# Nanobody variants against a bacterial SnoaL-like protein

The target is a bacterial SnoaL-like domain-containing protein.

Target sequence: MREKNLEYMLDWIAVQELVAEYGQAIDHGKDTGDWTRWERVFAPEVTSDYSRFMGVPPSTAPRAVLAQFGNKALECFTRVQHSTANTVRTEFTNPTHATVHAYAEVSHFFTMDGFPQEWTLVGRYTHEVVKTAAEGWRIQKVTLDPIHHRGNLLGLEFARGKRLGTP

Starting nanobody, numbered sequentially along the chain: QVQLQESGGGLVQAGGSLRLSCAASGTISNIIWTGWYRQAPGKERELVAGISRDGKIYYADSVKSRFTISRDNAKNTVYLQMNSLKPEDTAVYYCAALAFEGFLRQYWGQGTQVTVSS

Backbone model:
Amino acid sequence: MREKNLEYMLDWIAVQELVAEYGQAIDHGKDTGDWTRWERVFAPEVTSDYSRFMGVPPSTAPRAVLAQFGNKALECFTRVQHSTANTVRTEFTNPTHATVHAYAEVSHFFTMDGFPQEWTLVGRYTHEVVKTAAEGWRIQKVTLDPIHHRGNLLGLEFARGKRLGTP
Amino acid sequence: QVQLQESGGGLVQAGGSLRLSCAASGTISNIIWTGWYRQAPGKERELVAGISRDGKIYYADSVKSRFTISRDNAKNTVYLQMNSLKPEDTAVYYCAALAFEGFLRQYWGQGTQVTVSS
Repeated sequence: MREKNLEYMLDWIAVQELVAEYGQAIDHGKDTGDWTRWERVFAPEVTSDYSRFMGVPPSTAPRAVLAQFGNKALECFTRVQHSTANTVRTEFTNPTHATVHAYAEVSHFFTMDGFPQEWTLVGRYTHEVVKTAAEGWRIQKVTLDPIHHRGNLLGLEFARGKRLGTP
Repeated sequence: QVQLQESGGGLVQAGGSLRLSCAASGTISNIIWTGWYRQAPGKERELVAGISRDGKIYYADSVKSRFTISRDNAKNTVYLQMNSLKPEDTAVYYCAALAFEGFLRQYWGQGTQVTVSS
């Protein structure tokens, strides 16, 4: 167990701020088209495990590709909001690595025939975070475990790439 | 389904050069990123270099200035020019593509061996 001294507390604060920024940075990216905040949450190479959420195997890619992914996954929504609960548990395995478990509700808003619609994902994130020499703490692996879906699940299909229209 | 075929590996002396090719076929319009990864015996696979659809380029620190990535869109082929090769570059090199297809999906080639002798 790591001693809870000043260095520990500074690392803990930085990790908490990083996890909070993850959700806010995605929402900002959708609102503005500027994904640099979200890209900077990650280590230069990031592993994304959406296997439980979307049925795709995990992937590893440079953080710079995430803007294109974010734009495509969210293009059918008018706005999104990541409501991230404070972390349930942060476990430092060594001075430069921690695992963070965080609850989230992610609201996705869209319209159909002029009527407001919403799809909300209730899920749990597991983040592997690392302290890099150049940039400080960054997320190296994202895992999303879906718990429940509320609202219009057509939104989930839009996030998968479904688009309405003629074949 | 994206299919990836690597070529250009082989045996080369330290200080030499090789050019790897990764040809993509299938549903290539969905690809947002193509990258080269390598795995040496007993080590984890690591990202070496890559290029996004919009032209952003990535290099791992260990290969900056020695390796150059490029793309020929007419041939759907990504190239990795490897100069000033070192014995530490010895690995199986894999091409991988990241596509927006049912969400975020990654496809892999079968790999090509690069061996750098001293």

All structures and binding effects here are computed predictions, not experimental measurements.

## 1. p.Leu98Ile

Problem: Leu98 in the nanobody's CDR3 grazes target Ser59, Ala61 and Val65. What does p.Leu98Ile do?

Solution: Predicted binding is greatly reduced, and the variant cannot be placed reliably on the target. Isoleucine branches nearer the backbone, which may disturb the loop's base.

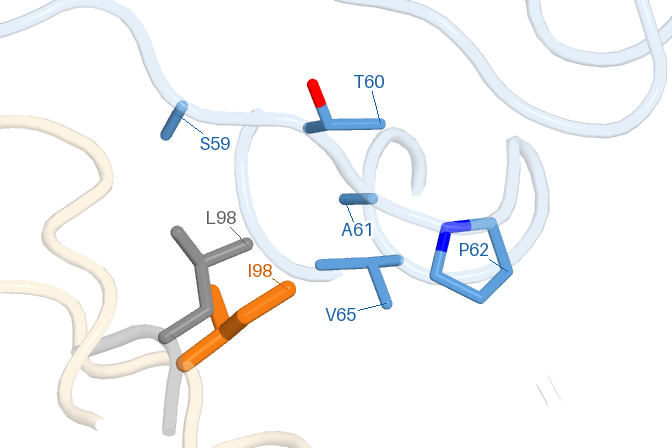
Replacement p.Leu98Ile near target Ser59, Ala61 and Val65, with the old side chain gray, the new one orange and target residues blue. These views use one predicted model apiece and draw its polar contacts as dashes; the text goes by what most predictions agree on, which may be fewer bonds.

## 2. p.Arg53Asp and p.Leu104Pro

Problem: Binder Arg53 (CDR2) brushes target Gln68, and Leu104 (CDR3) rests against target Phe69. How do p.Arg53Asp and p.Leu104Pro fare together?

Solution: The predicted effect is strongly negative. Asp53 hydrogen-bonds to Gln68 and Pro104 still meets Phe69, but binder Phe100 and Phe103 lose target Arg160 and Tyr50, respectively. Proline may constrain CDR3, though either replacement could be responsible.

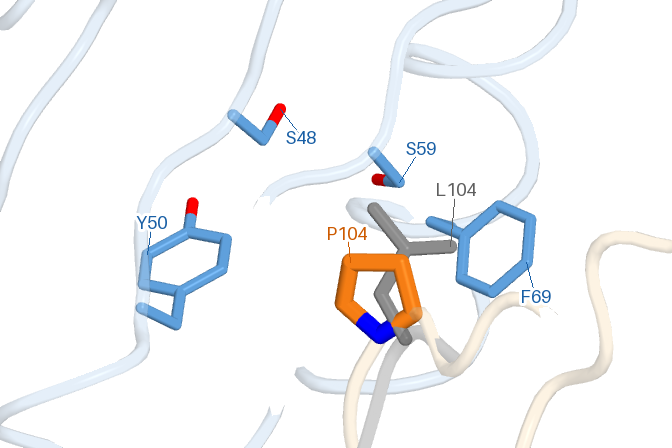
Replacement p.Leu104Pro with target Tyr50, Ser59 and Phe69.

## 3. p.Leu104Glu

Problem: What if binder Leu104, lying against target Phe69, takes a negative charge through p.Leu104Glu?

Solution: Predicted affinity is much higher, and this becomes the best design so far. Glu104 keeps the Phe69 contact and hydrogen-bonds to target Ser59, while binder Leu98 settles against both. Glutamate probably suits this partly polar spot by pairing a nonpolar stem with a polar tip.

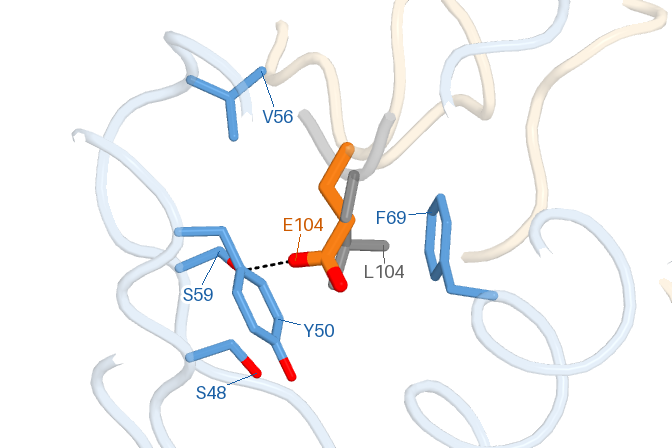
Replacement p.Leu104Glu with target Tyr50, Ser59 and Phe69.

## 4. p.Asp54Asn and p.Gly102Asp

Problem: Binder Asp54 (CDR2) skims target Gln68, and Gly102 (CDR3) forms a main-chain hydrogen bond with target Arg160. What follows from p.Asp54Asn and p.Gly102Asp?

Solution: Predicted binding is essentially unchanged, so neither is kept. Asn54 hydrogen-bonds to Gln68, and Asp102 adds a salt bridge to Arg160. These polar pairings may only repay the cost of shedding water.

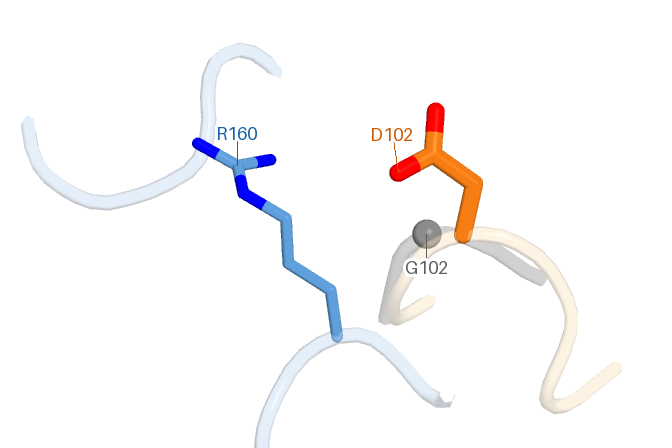
Replacement p.Gly102Asp with target Arg160.

## 5. p.Trp33Tyr and p.Glu104Met

Problem: Binder Trp33 (CDR1) covers target Pro62 and Val65, while Glu104 engages target Ser59 and Phe69. Do p.Trp33Tyr and p.Glu104Met matter?

Solution: The variant is about level by the score and is set aside. Tyr33 keeps both contacts and adds target Ala61. Met104 trades the hydrogen bond for packing against target Ser48 and Tyr50, which may compensate.

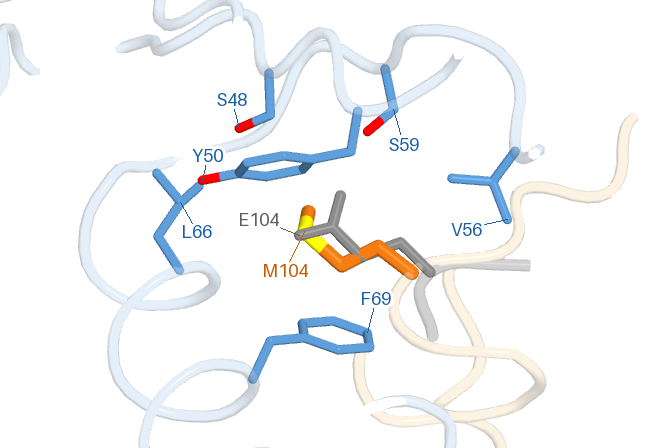
Replacement p.Glu104Met with target Ser48, Tyr50, Ser59 and Phe69.

## 6. p.Glu101Ile

Problem: Binder Glu101 (CDR3) makes only glancing contact with target Arg160. What is the effect of p.Glu101Ile?

Solution: Predicted affinity is much lower. Ile101 finds no lasting partner, and binder Ile32, Leu47 and Leu98 each lose a contact. Glutamate may attract Arg160 from a distance or favor the loop's shape.

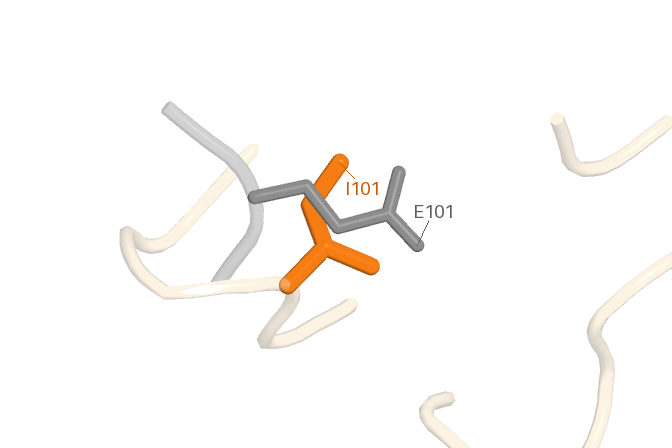
Replacement p.Glu101Ile, with no target residue near enough to draw.

## 7. p.Tyr58Ile and p.Leu98Ile

Problem: Binder Tyr58 (CDR2) hydrogen-bonds to target Glu45 and leans on Pro62, while Leu98 touches target Ser59 and Phe69. How does p.Tyr58Ile with p.Leu98Ile compare?

Solution: It is far inferior to the best design so far by the score. Ile58 loses Glu45, Ile98 meets target Val65 instead of its former partners, and framework Tyr37 loses its hydrogen bond to target Thr60. Both replacements may contribute.

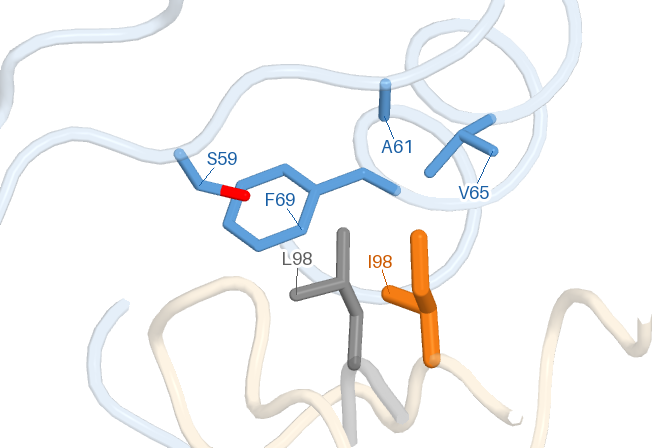
Replacement p.Leu98Ile with target Ser59, Val65 and Phe69.

## 8. p.Phe103Tyr and p.Glu104Phe

Problem: Binder Phe103 (CDR3) nestles among target Tyr50, Met54 and Ala73 and hydrogen-bonds to Arg160 through the backbone; Glu104 engages target Ser59 and Phe69. What about p.Phe103Tyr with p.Glu104Phe?

Solution: Predicted binding is sharply reduced. The nanobody repositions, with Tyr103 largely withdrawn and Phe104 taking over Met54 and Ala73. The added hydroxyl may suit this mostly nonpolar site poorly, or the two rings may compete.

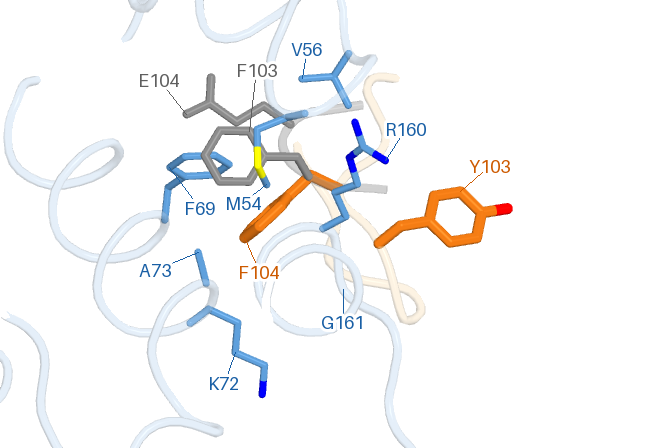
Replacements p.Phe103Tyr and p.Glu104Phe with target Met54, Phe69, Ala73 and Arg160.

## 9. p.Asp54Ser and p.Phe100Tyr

Problem: Binder Asp54 brushes target Gln68, and Phe100 (CDR3) sits among target Phe69, Lys72, Ala73, Arg160 and Gly161. What do p.Asp54Ser and p.Phe100Tyr bring?

Solution: The predicted effect is heavily negative, with no dependable binding arrangement. A hydroxyl on the closely surrounded ring is a plausible cause, but Ser54 cannot be excluded.

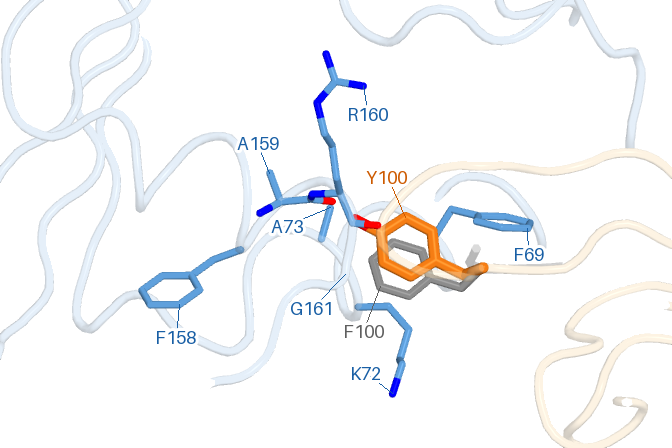
Replacement p.Phe100Tyr, overlaid on the earlier design's pose, with target Phe69, Lys72, Ala73 and Arg160.

## 10. p.Tyr58Asp and p.Leu98Ile

Problem: Binder Tyr58 contacts target Glu45 and Pro62, and Leu98 meets target Ser59 and Phe69. What happens with p.Tyr58Asp and p.Leu98Ile?

Solution: Predicted affinity is lower. The nanobody moves, Ile98 turns to target Val65, and framework contacts are lost. Asp58 lies near target Glu39, where the negative charges probably repel, though Ile98 may share the blame.

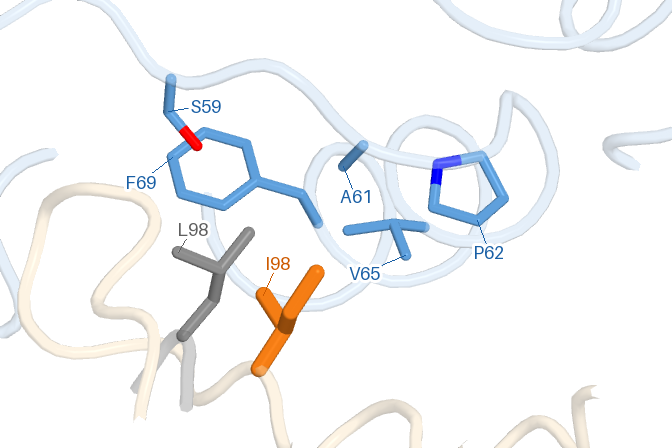
Replacement p.Leu98Ile with target Ser59, Val65 and Phe69.

## 11. p.Ile32Met and p.Leu98Phe

Problem: Binder Ile32 (CDR1) touches target Gln68 and Phe69, and Leu98 touches target Ser59 and Phe69. How do p.Ile32Met and p.Leu98Phe perform?

Solution: Predicted binding is improved, and both join Glu104 in the best design so far. Their partners stay the same, so contacts alone do not explain the gain. Flexible methionine, the larger ring or both may fit more snugly around Phe69.

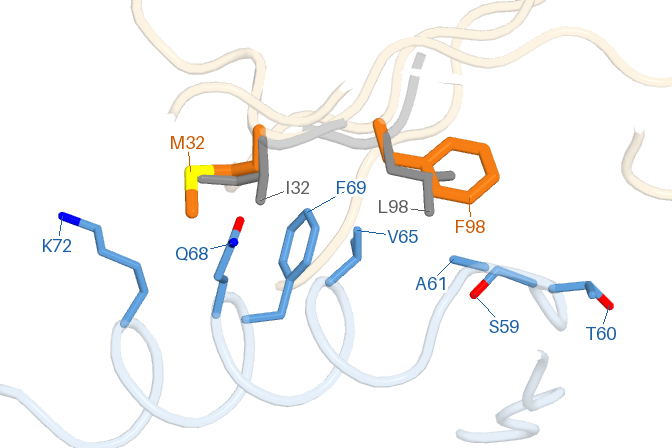
Replacements p.Ile32Met and p.Leu98Phe with target Ser59, Gln68 and Phe69.

## 12. p.Gly102Arg and p.Phe103Tyr

Problem: Binder Gly102 and Phe103 both hydrogen-bond to the target's Arg160 backbone, with Phe103 also against Tyr50, Met54 and Ala73. What results from p.Gly102Arg and p.Phe103Tyr?

Solution: The variant is inferior by the score. Arg102 forms a salt bridge with target Glu157 but approaches positively charged Lys162, and Tyr103 disengages. Losing the ring's packing and both backbone bonds likely outweighs the bridge.

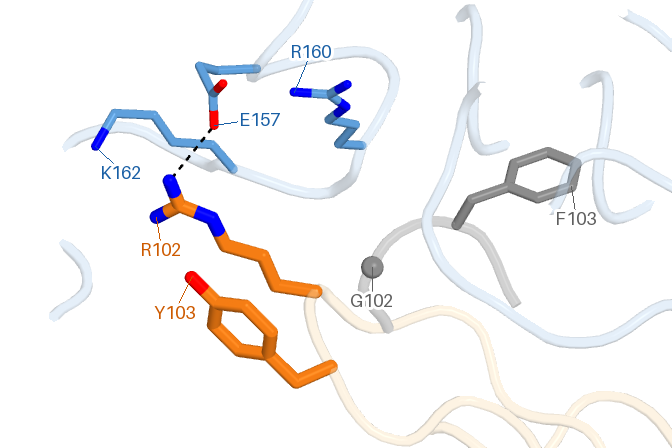
Replacements p.Gly102Arg and p.Phe103Tyr with target Glu157, Arg160 and Lys162, the old binder overlaid on the new pose.

## 13. p.Tyr58Trp and p.Glu101Tyr

Problem: Binder Tyr58 contacts target Glu45 and Pro62, and Glu101 grazes target Arg160. Where do p.Tyr58Trp and p.Glu101Tyr lead?

Solution: Predicted affinity is far lower. Trp58 preserves the packing without the Glu45 hydrogen bond, and Tyr101 has no stable partner. Losing Glu101 may suffice, as variant 6 suggests.

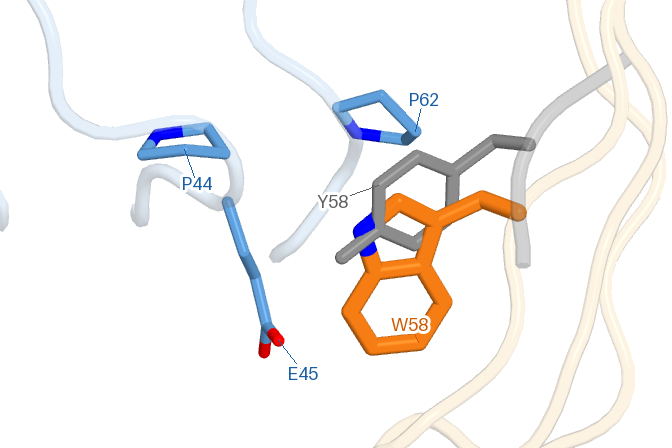
Replacement p.Tyr58Trp with target Pro44, Glu45 and Pro62.

## 14. p.Glu104Phe

Problem: Binder Glu104 hydrogen-bonds to target Ser59 and rests on Phe69. What does p.Glu104Phe do alone?

Solution: The predicted effect is negative. Phe104 gives up Ser59 and reaches target Met54, Lys72, Ala73 and Arg160, while binder Gln106 loses a hydrogen bond to target Pro58. Despite its many contacts, the ring may crowd the area used by binder Phe100 and Phe103.

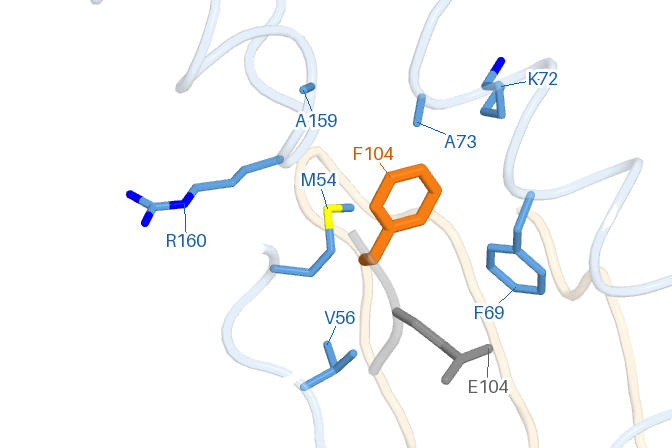
Replacement p.Glu104Phe with target Met54, Phe69, Lys72, Ala73 and Arg160.

## 15. p.Phe98Ser and p.Gly102Asp

Problem: Binder Phe98 lies against target Ser59 and Phe69, and Gly102 bonds to the target's Arg160 backbone. How do p.Phe98Ser and p.Gly102Asp fare?

Solution: Predicted binding is greatly reduced. Ser98 loses touch with the target, and Asp102 swaps the backbone bond for a salt bridge to Arg160. Since variant 4 tolerates Asp102, the missing ring is the likelier cause.

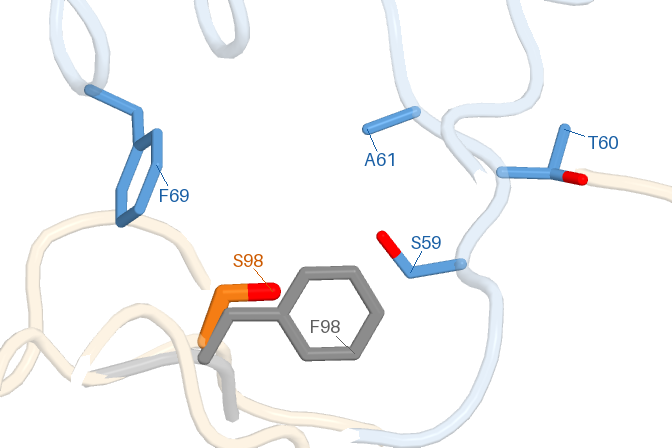
Replacement p.Phe98Ser with target Ser59, Ala61 and Phe69.

## What the predictions favor

The best design overall is variant 11, carrying p.Ile32Met, p.Leu98Phe and p.Leu104Glu. It has a confidently modelled interface and much higher predicted affinity than the starting nanobody.

Final sequence: QVQLQESGGGLVQAGGSLRLSCAASGTISNIMWTGWYRQAPGKERELVAGISRDGKIYYADSVKSRFTISRDNAKNTVYLQMNSLKPEDTAVYYCAAFAFEGFERQYWGQGTQVTVSS

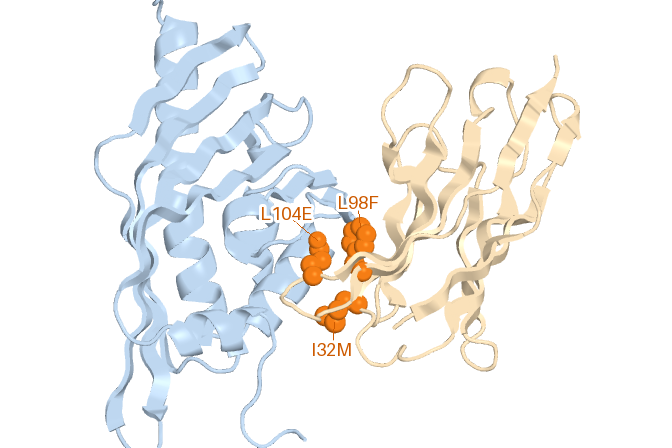
The final complex, with the target pale blue, the nanobody pale orange and the changed side chains as orange spheres.

The predictions favor surrounding target Phe69 with binder Met32, Phe98, Phe100 and Glu104, whose polar tip also reaches target Ser59. Binder Phe103 covers target Tyr50, Met54 and Ala73 and, with Gly102, holds the Arg160 backbone. Binder Glu101 is worth keeping despite its slight contact. Elsewhere, the predictions favor an aromatic residue at binder position 33 over target Pro62 and Val65, Tyr58 bonded to target Glu45, and framework Tyr37 and Leu47 along target Thr60 to Pro62.

They disfavor isoleucine at binder positions 98 and 101 and phenylalanine at 104. On evidence from paired replacements only, they also disfavor serine at 98, tyrosine at 100, 101 or 103, arginine at 102, proline at 104 and replacing Tyr58. An extra salt bridge or more contacts need not raise predicted affinity.